The binder covers a patch of beta strands and adjoining loops on a DUF3224 domain-containing protein from Myxococcia, a surface where aromatic side chains lie among acidic residues and glycines. The binder is a nanobody, numbered sequentially along its chain. All structures and all changes in binding described here are computed, and none is confirmed by measurement.

Target sequence: MKMDITMTYSFDGWDEKAIHEAEGELKMARAEVKKSYTGGFEGKGMLEYTMVYLKEGKASYTGLERMVGSIGDKQGSFVVRDIGIYEDAKAVGRFEILAESGTGDFVGIRGQGEYGLGESGGEYKITWKVAFVNS

Starting nanobody: DVQLVESGGGLVQAGGSLGLSCAASGTTGRYWMVGWYRQAPGKQREMVATSIGEAFTGYADSAKGRFTISRDNAKNTVYLQMNSLKPEDTAVYYCNYKFNVNKDETASYWGQGTQVTVSS

This is the structural model for those sequences.
Amino acid sequence: MKMDITMTYSFDGWDEKAIHEAEGELKMARAEVKKSYTGGFEGKGMLEYTMVYLKEGKASYTGLERMVGSIGDKQGSFVVRDIGIYEDAKAVGRFEILAESGTGDFVGIRGQGEYGLGESGGEYKITWKVAFVNS
Amino acid sequence: DVQLVESGGGLVQAGGSLGLSCAASGTTGRYWMVGWYRQAPGKQREMVATSIGEAFTGYADSAKGRFTISRDNAKNTVYLQMNSLKPEDTAVYYCNYKFNVNKDETASYWGQGTQVTVSS
Repeated sequence: MKMDITMTYSFDGWDEKAIHEAEGELKMARAEVKKSYTGGFEGKGMLEYTMVYLKEGKASYTGLERMVGSIGDKQGSFVVRDIGIYEDAKAVGRFEILAESGTGDFVGIRGQGEYGLGESGGEYKITWKVAFVNS
Repeated sequence: DVQLVESGGGLVQAGGSLGLSCAASGTTGRYWMVGWYRQAPGKQREMVATSIGEAFTGYADSAKGRFTISRDNAKNTVYLQMNSLKPEDTAVYYCNYKFNVNKDETASYWGQGTQVTVSS
């Protein structure tokens, strides 16, 4: 019922556009991001970030990611809300799998928690705690 | 054709500094990711530094605090400033550029490499 899922991901695309940019003001941007996942979750993510650049090399971000793929024999999709701070190749944040977003074998999937990750060896490794709730 | 040419490599004593550059030529479009990688004899190629979008930079643990990636989009050039060099930094250094070919496909280009040798 409860499990830890360890996965790695890499970026397949990043399309960023300014939302607000003016002299003397913090820049806000939106990024459409694509990811590939391997490991405990195998699949793809399509993600929209909204970001504020707080200083050079530092951004506050929030986003929704649709993840499509498999965990072992389970297949389907779900949506994750992600909120965090990115600074110097480190992300510290919180995730939440949106209740009722699971499809296929992921109906009833839940998960939330805090994470911290940094780039090592060119890939990003994270571990999520997830559960399946009986309907 | 897109061509990437690394330069700035050479021989330097431990504790010294080198600045690498990578100039892109040909039809390049907009890059969403640029990076530096290195390969030492008998080892796999490893990431050293990356720059994604406007805010996201990444460094290998071995490079943090010593190396700085930067880019000049007007010149289609990416740089790697390497300080406090150590013999274990000896390797061929490669640059890598990625850009969107279309909404579903990314192209990746590699340079030929530049040798960095750090003597003790």

Every mutation is in the binder. Each trial is built on the best design so far and compared with it, and its mutations carry forward only if they improve on it.

What happens with F to V at position 56 and Y to M at position 59, both in CDR2? The predicted effect is negative, and the binder can no longer be placed reliably. Its F56 rests against the target's W14, M51 and Y86, while its Y59 only grazes the target. Valine probably fills less of that hydrophobic site, though either mutation could contribute.

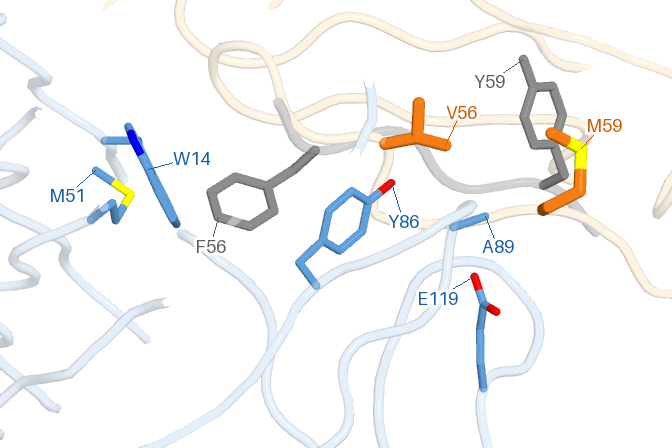
F to V at position 56 and Y to M at position 59 near the target's W14, M51, Y86 and A89, with old side chains gray, new ones orange and target residues blue. In every panel, a dashed line is a polar contact in that particular model; only those that persist from model to model count as bonds in the text.

How does the design respond to W to L at position 32, in CDR1, and I to V at position 52, in CDR2? The pair has a negative predicted effect and yields no dependable model of the complex. The binder's W32 lies along the target strand from F11 to W14, and its I52 meets F11 and W14. Shrinking both plausibly leaves this aromatic surface poorly covered.

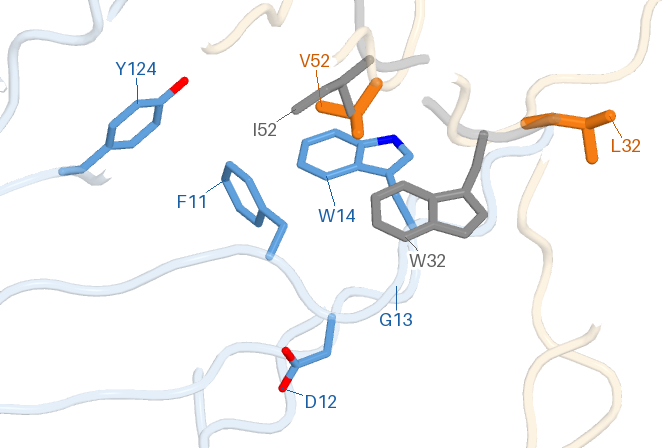
W to L at position 32 and I to V at position 52, beside the target's F11, D12, G13 and W14.

What about T to V at position 50 and A to V at position 55, both in CDR2? The predicted effect is neutral, so neither is kept. Position 50 loses its hydrogen bond to the target's E119. Valine at 55 retains contact with the target's Y53, reaches its G57 and Y86, and forms a backbone hydrogen bond to Y86. The gains and the loss may cancel.

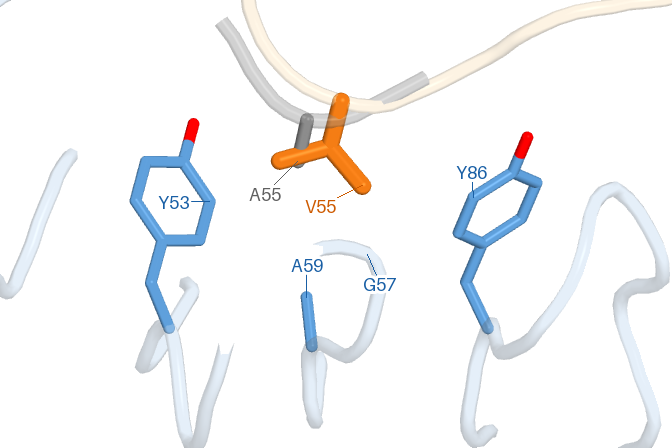
A to V at position 55, with the target's Y53, G57 and Y86.

What follows from I to L at position 52 and G to V at position 58? The predicted effect is positive, and both join the best design so far. Leucine meets the target's F11 and W14, as isoleucine did. At 58, in CDR2, glycine hardly reached the target, whereas valine sits against its G122 and Y124. Nearby, the binder's E54 and T57 gain hydrogen bonds to the target's E16 and Y86. The added nonpolar contact is a plausible cause, but neither mutation is tested alone.

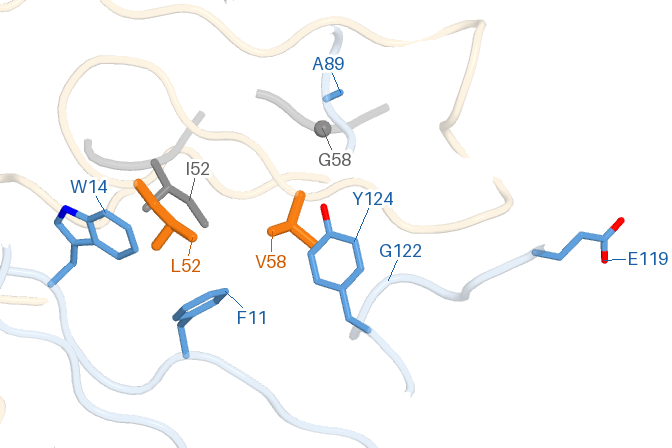
I to L at position 52 and G to V at position 58, near the target's F11, W14, G122 and Y124.

What comes of combining W to F at position 32, M to R at position 33, A to F at position 55 and V to Q at position 58? The predicted effect is strongly negative, with no trustworthy binding arrangement. In the best design so far, the binder's W32 covers the target's W14 to E16, M33 covers F11 to G13, A55 meets Y53, and V58 meets G122 and Y124. Putting charged or polar groups at 33 and 58 may spoil nonpolar contacts, but the blame cannot be divided.

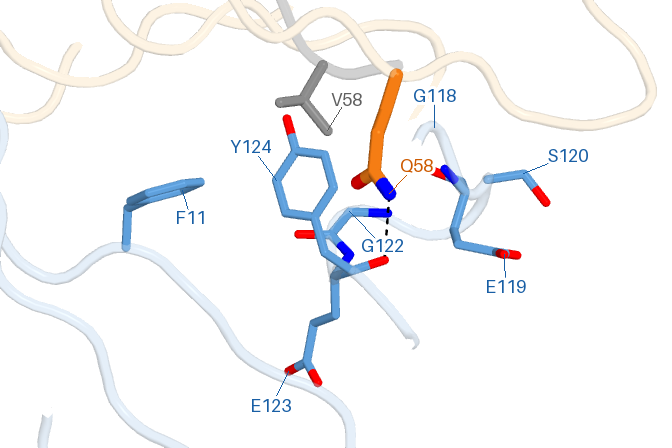
V to Q at position 58, near the target's F11, G122 and Y124.

How do R to N at position 30, in CDR1, and E to R at position 105, in CDR3, fare? Their predicted effect is negative, and the binder's placement becomes uncertain. The first removes a salt bridge to the target's D15. The second puts a positive charge where the glutamate brushed the target's K34. Repulsion from that lysine is possible, though no reliable structure shows it.

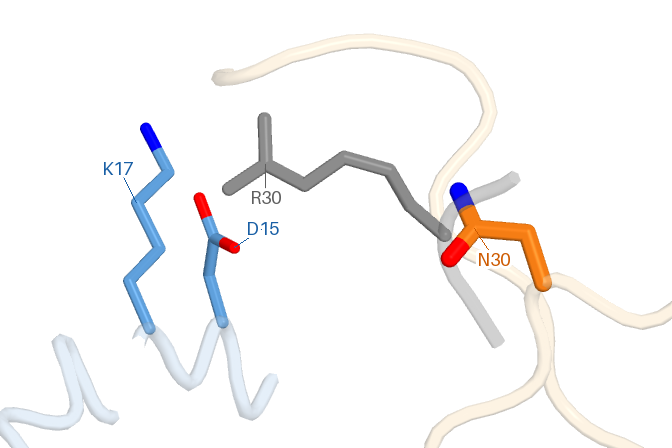
R to N at position 30, with the target's D15 and K17.

What do L to F at position 52 and F to H at position 56 do? A large negative effect is predicted, and no convincing complex emerges. The binder's L52 lies against the target's F11 and W14, and its F56 nestles among W14, M51, Y53, A59 and Y86. A ring may crowd the first site, while histidine may be too polar for the second.

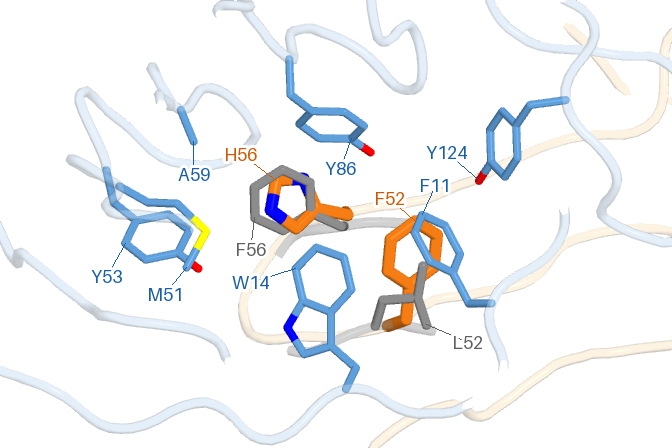
L to F at position 52 and F to H at position 56, among the target's F11, W14, M51, Y53 and Y86.

Suppose we make G to R at position 53 and Y to V at position 59? The predicted effect is sharply negative, leaving the binding position unresolved. The binder's G53, in CDR2, lies just off the target's W14 and E16, and its Y59 now rests on the target's A89. The loop may need glycine's small size or flexibility, and valine may fall short of A89.

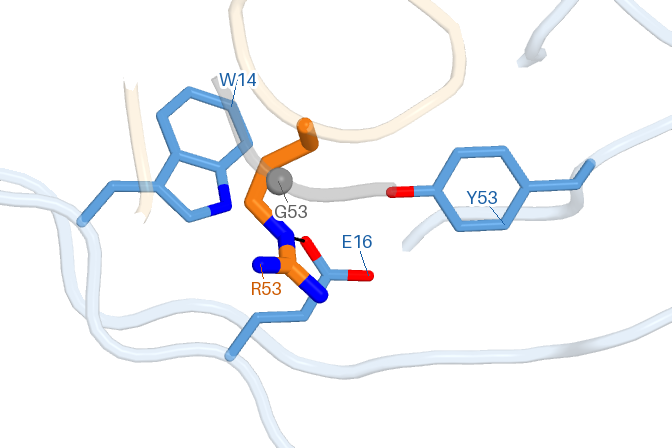
G to R at position 53, near the target's W14, E16 and Y53.

And R to N at position 30 with F to W at position 56? Here the prediction is strongly negative, without a credible model of the bound state. The salt bridge to the target's D15 is removed, and a larger ring must fit among its W14, M51, Y53, A59 and Y86. Tryptophan is hydrophobic, but it may be the wrong size or shape for this site.

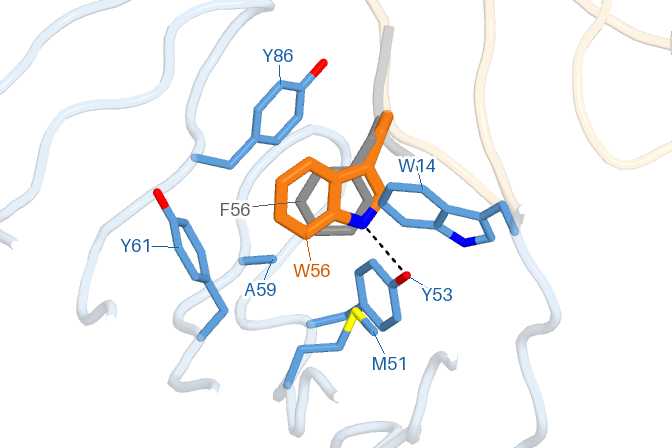
F to W at position 56, among the target's W14, M51, Y53 and Y86.

What results from F to N at position 56 and N to L at position 100, in CDR3? This pair has a large negative predicted effect, and the binder finds no well-defined position. A small polar amide replaces the ring in the target's hydrophobic cluster, while leucine replaces an asparagine that touched the target's D15. Losing the ring is the likelier cause, given the earlier trials at 56.

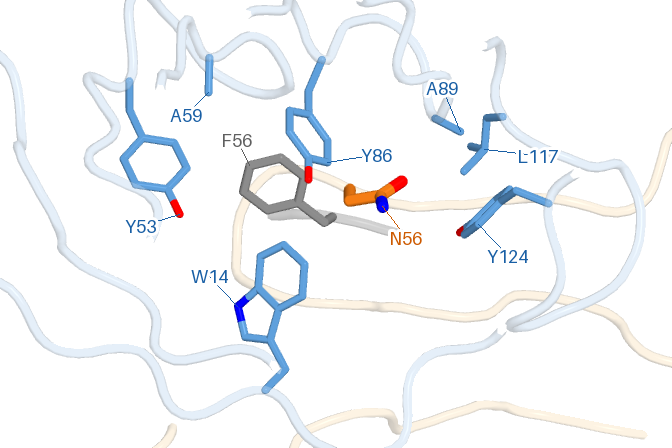
F to N at position 56, near the target's W14, Y53 and Y86.

Where do V to M at position 58 and N to Y at position 100 lead? Together they have a positive predicted effect and are carried forward. Methionine keeps the target's G122 and Y124 and extends to G118. Tyrosine keeps D15, adds contact with W14 and hydrogen-bonds to the W14 backbone. The binder's framework residues D61 and K64 also gain hydrogen bonds to the target backbone at G121 and G118. Longer reach at both positions may explain the gain.

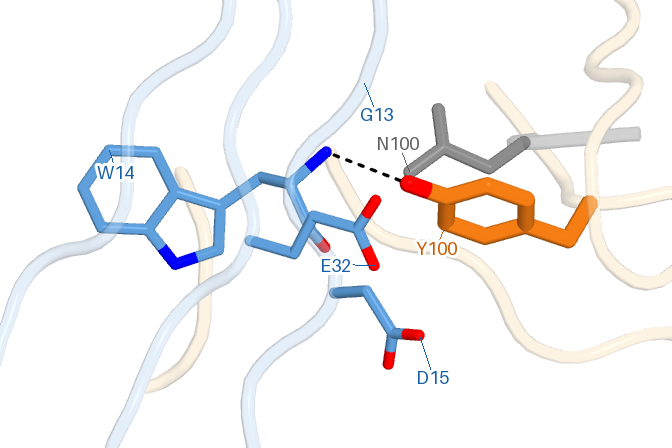
N to Y at position 100 beside the target's G13, W14 and D15, with the old binder laid onto the new pose.

How about R to Y at position 30 and T to Y at position 50? The predicted effect is negative. Tyrosine at 30 gives up the salt bridge to the target's D15 and finds no lasting partner. At 50, threonine skimmed the target's Y124, and tyrosine merely skims F11 and Y124. The binder's M58 also loses the target's G118. Neither new ring appears to add useful packing.

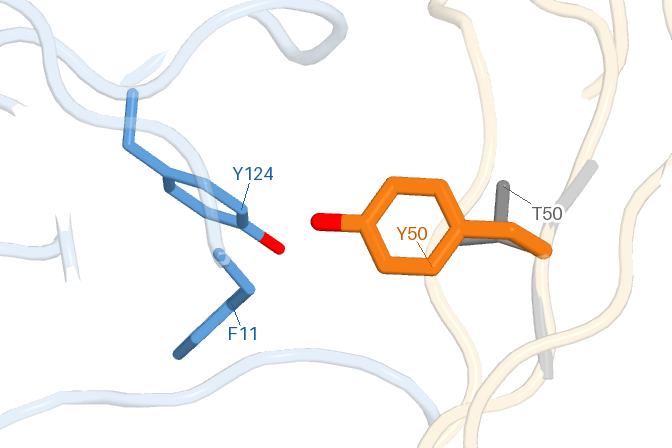
T to Y at position 50, near the target's F11 and Y124.

What is the effect of A to W at position 55 and Y to F at position 59? It is predicted to be strongly negative. Yet position 55 still meets the target's Y53, and position 59 still meets its A89, so the contacts do not explain the result.

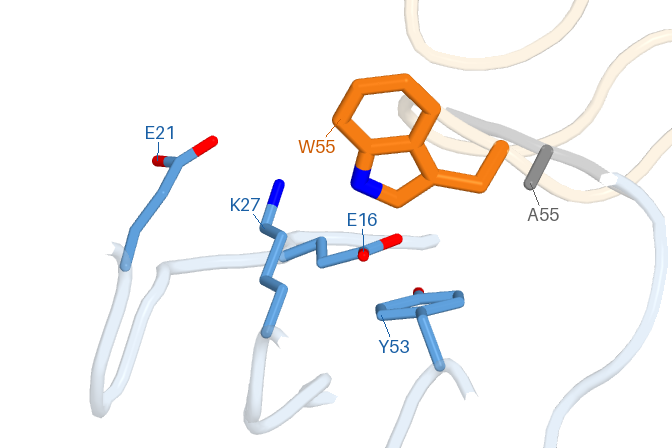
A to W at position 55, with the target's E16, K27 and Y53.

What happens when R to N at position 30 accompanies T to V at position 57, in CDR2? The predicted effect is positive, and both mutations stay. Asparagine makes no stable contact in place of the salt bridge to the target's D15. Valine keeps the backbone hydrogen bond to the target's Y86 but loses threonine's side-chain one, and the binder's M58 slips off the target's G118. These losses cannot explain a gain. They do suggest that the salt bridge is dispensable, and that the other mutations paired with N30 drove the earlier setbacks.

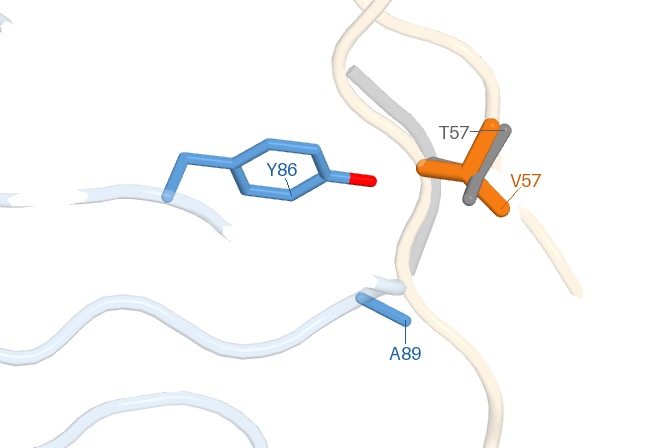
T to V at position 57, beside the target's Y86 and A89.

What do we get from Y to A at position 31, E to T at position 54, A to I at position 55 and V to I at position 57? The set has a positive predicted effect and becomes the best design so far. Position 31, in CDR1, has no persistent target contact before or after. Threonine at 54 gives up a salt bridge to the target's K27, but replaces a like-charge encounter with its E16 by a hydrogen bond, keeping the backbone bond too.

Isoleucine at 55 retains the target's Y53 and adds packing and a backbone hydrogen bond with Y86. Isoleucine at 57 keeps its own backbone bond to Y86 and reaches A89, while the binder's Y100 loses a contact with the target's G13. Less repulsion and fuller packing may both help, but no single mutation can be credited.

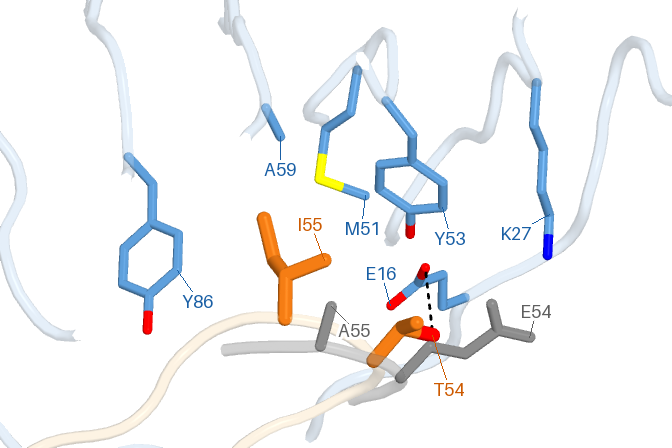
E to T at position 54 and A to I at position 55, with the target's E16, K27, Y53 and Y86.

How does the complex take F to Y at position 56 and M to S at position 58? A large negative effect is predicted. Tyrosine keeps the target's W14, M51 and Y86, adds A59 and Y53, and hydrogen-bonds to Y53. Serine, however, loses the target's G122 and only grazes Y124, and the binder's D61 and K64 lose hydrogen bonds to that loop. The loosened loop may be responsible, as may the cost of burying a hydroxyl at 56.

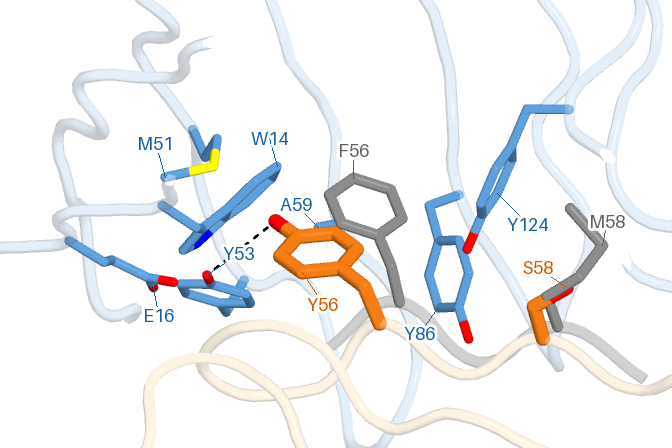
F to Y at position 56 and M to S at position 58, near the target's W14, M51, Y53, Y86 and Y124.

What changes with F to V at position 56 and Y to D at position 100? The predicted effect is heavily negative. Valine still touches the target's W14 and Y86 but misses M51. Aspartate loses the packing and hydrogen bond that tyrosine made, and the target's acidic D15 may repel it. The binder's D61 and K64 also lose contacts, and a new backbone hydrogen bond from its K103 to the target's K34 apparently cannot compensate.

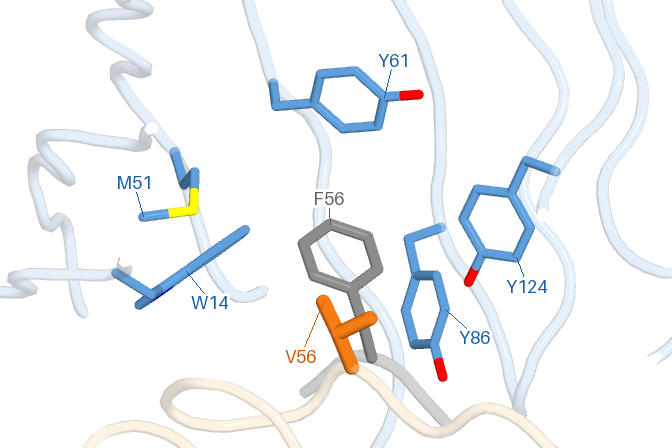
F to V at position 56, among the target's W14, M51 and Y86.

What of G to Y at position 53 with Y to F at position 59? The prediction is strongly negative, and the complex cannot be modelled with confidence. A ring replaces the glycine next to the target's W14 and E16, and the residue resting on the target's A89 loses its hydroxyl. Every trial that alters either position fares worse, although none separates their contributions.

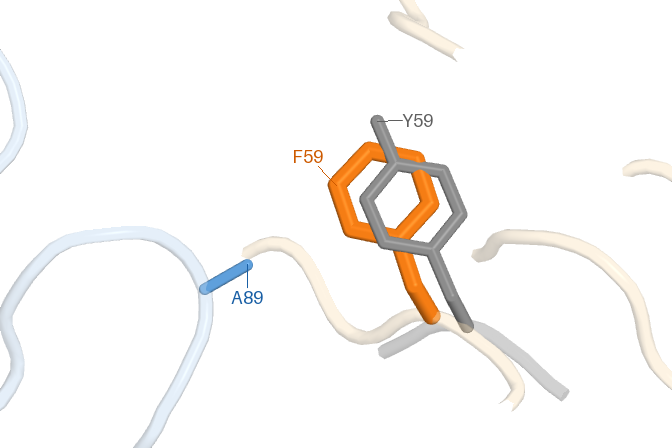
Y to F at position 59, beside the target's A89.

The best design overall is the one completed by the mutations at 31, 54, 55 and 57. It differs from the start at N30, A31, L52, T54, I55, I57, M58 and Y100. Its predicted binding is far better, and its interface is modelled with confidence.

Final nanobody: DVQLVESGGGLVQAGGSLGLSCAASGTTGNAWMVGWYRQAPGKQREMVATSLGTIFIMYADSAKGRFTISRDNAKNTVYLQMNSLKPEDTAVYYCNYKFYVNKDETASYWGQGTQVTVSS

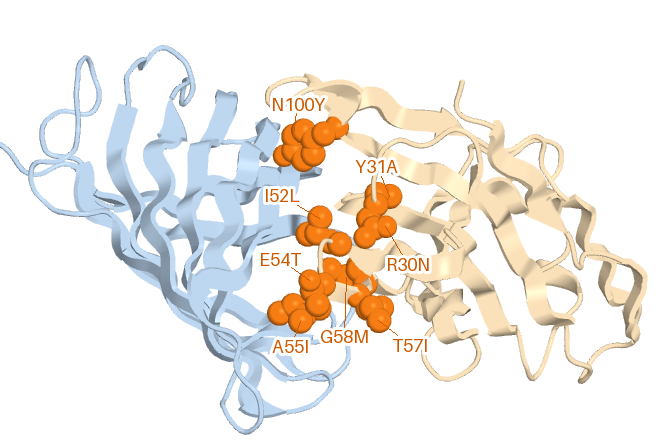
The whole final complex, with the target pale blue, the binder pale orange and side chains that differ from the start as orange spheres.

For this target, the predictions favor a closely fitted, largely hydrophobic CDR2. The binder's F56 occupies the site formed by the target's W14, M51 and Y86, and every trial replacing it fares worse, always alongside another mutation. Around it, the favored side chains are aliphatic: leucine at 52 against the target's F11 and W14, isoleucine at 55 and 57 with backbone hydrogen bonds to Y86, and methionine at 58 against G122 and Y124. The binder's W32 and Y100 cover the target strand from F11 to D15, its neutral T54 hydrogen-bonds to E16, and its D61 and K64 hold the backbone of the target loop from G118 to G121.

The predictions also favor keeping the binder's G53 and Y59. They argue against bulky rings at 50, 52 and 55, polar side chains at 58, and an acid at 100. Salt bridges to the target's D15 and K27 appear expendable, and well-fitted packing with backbone hydrogen bonds seems to count for more.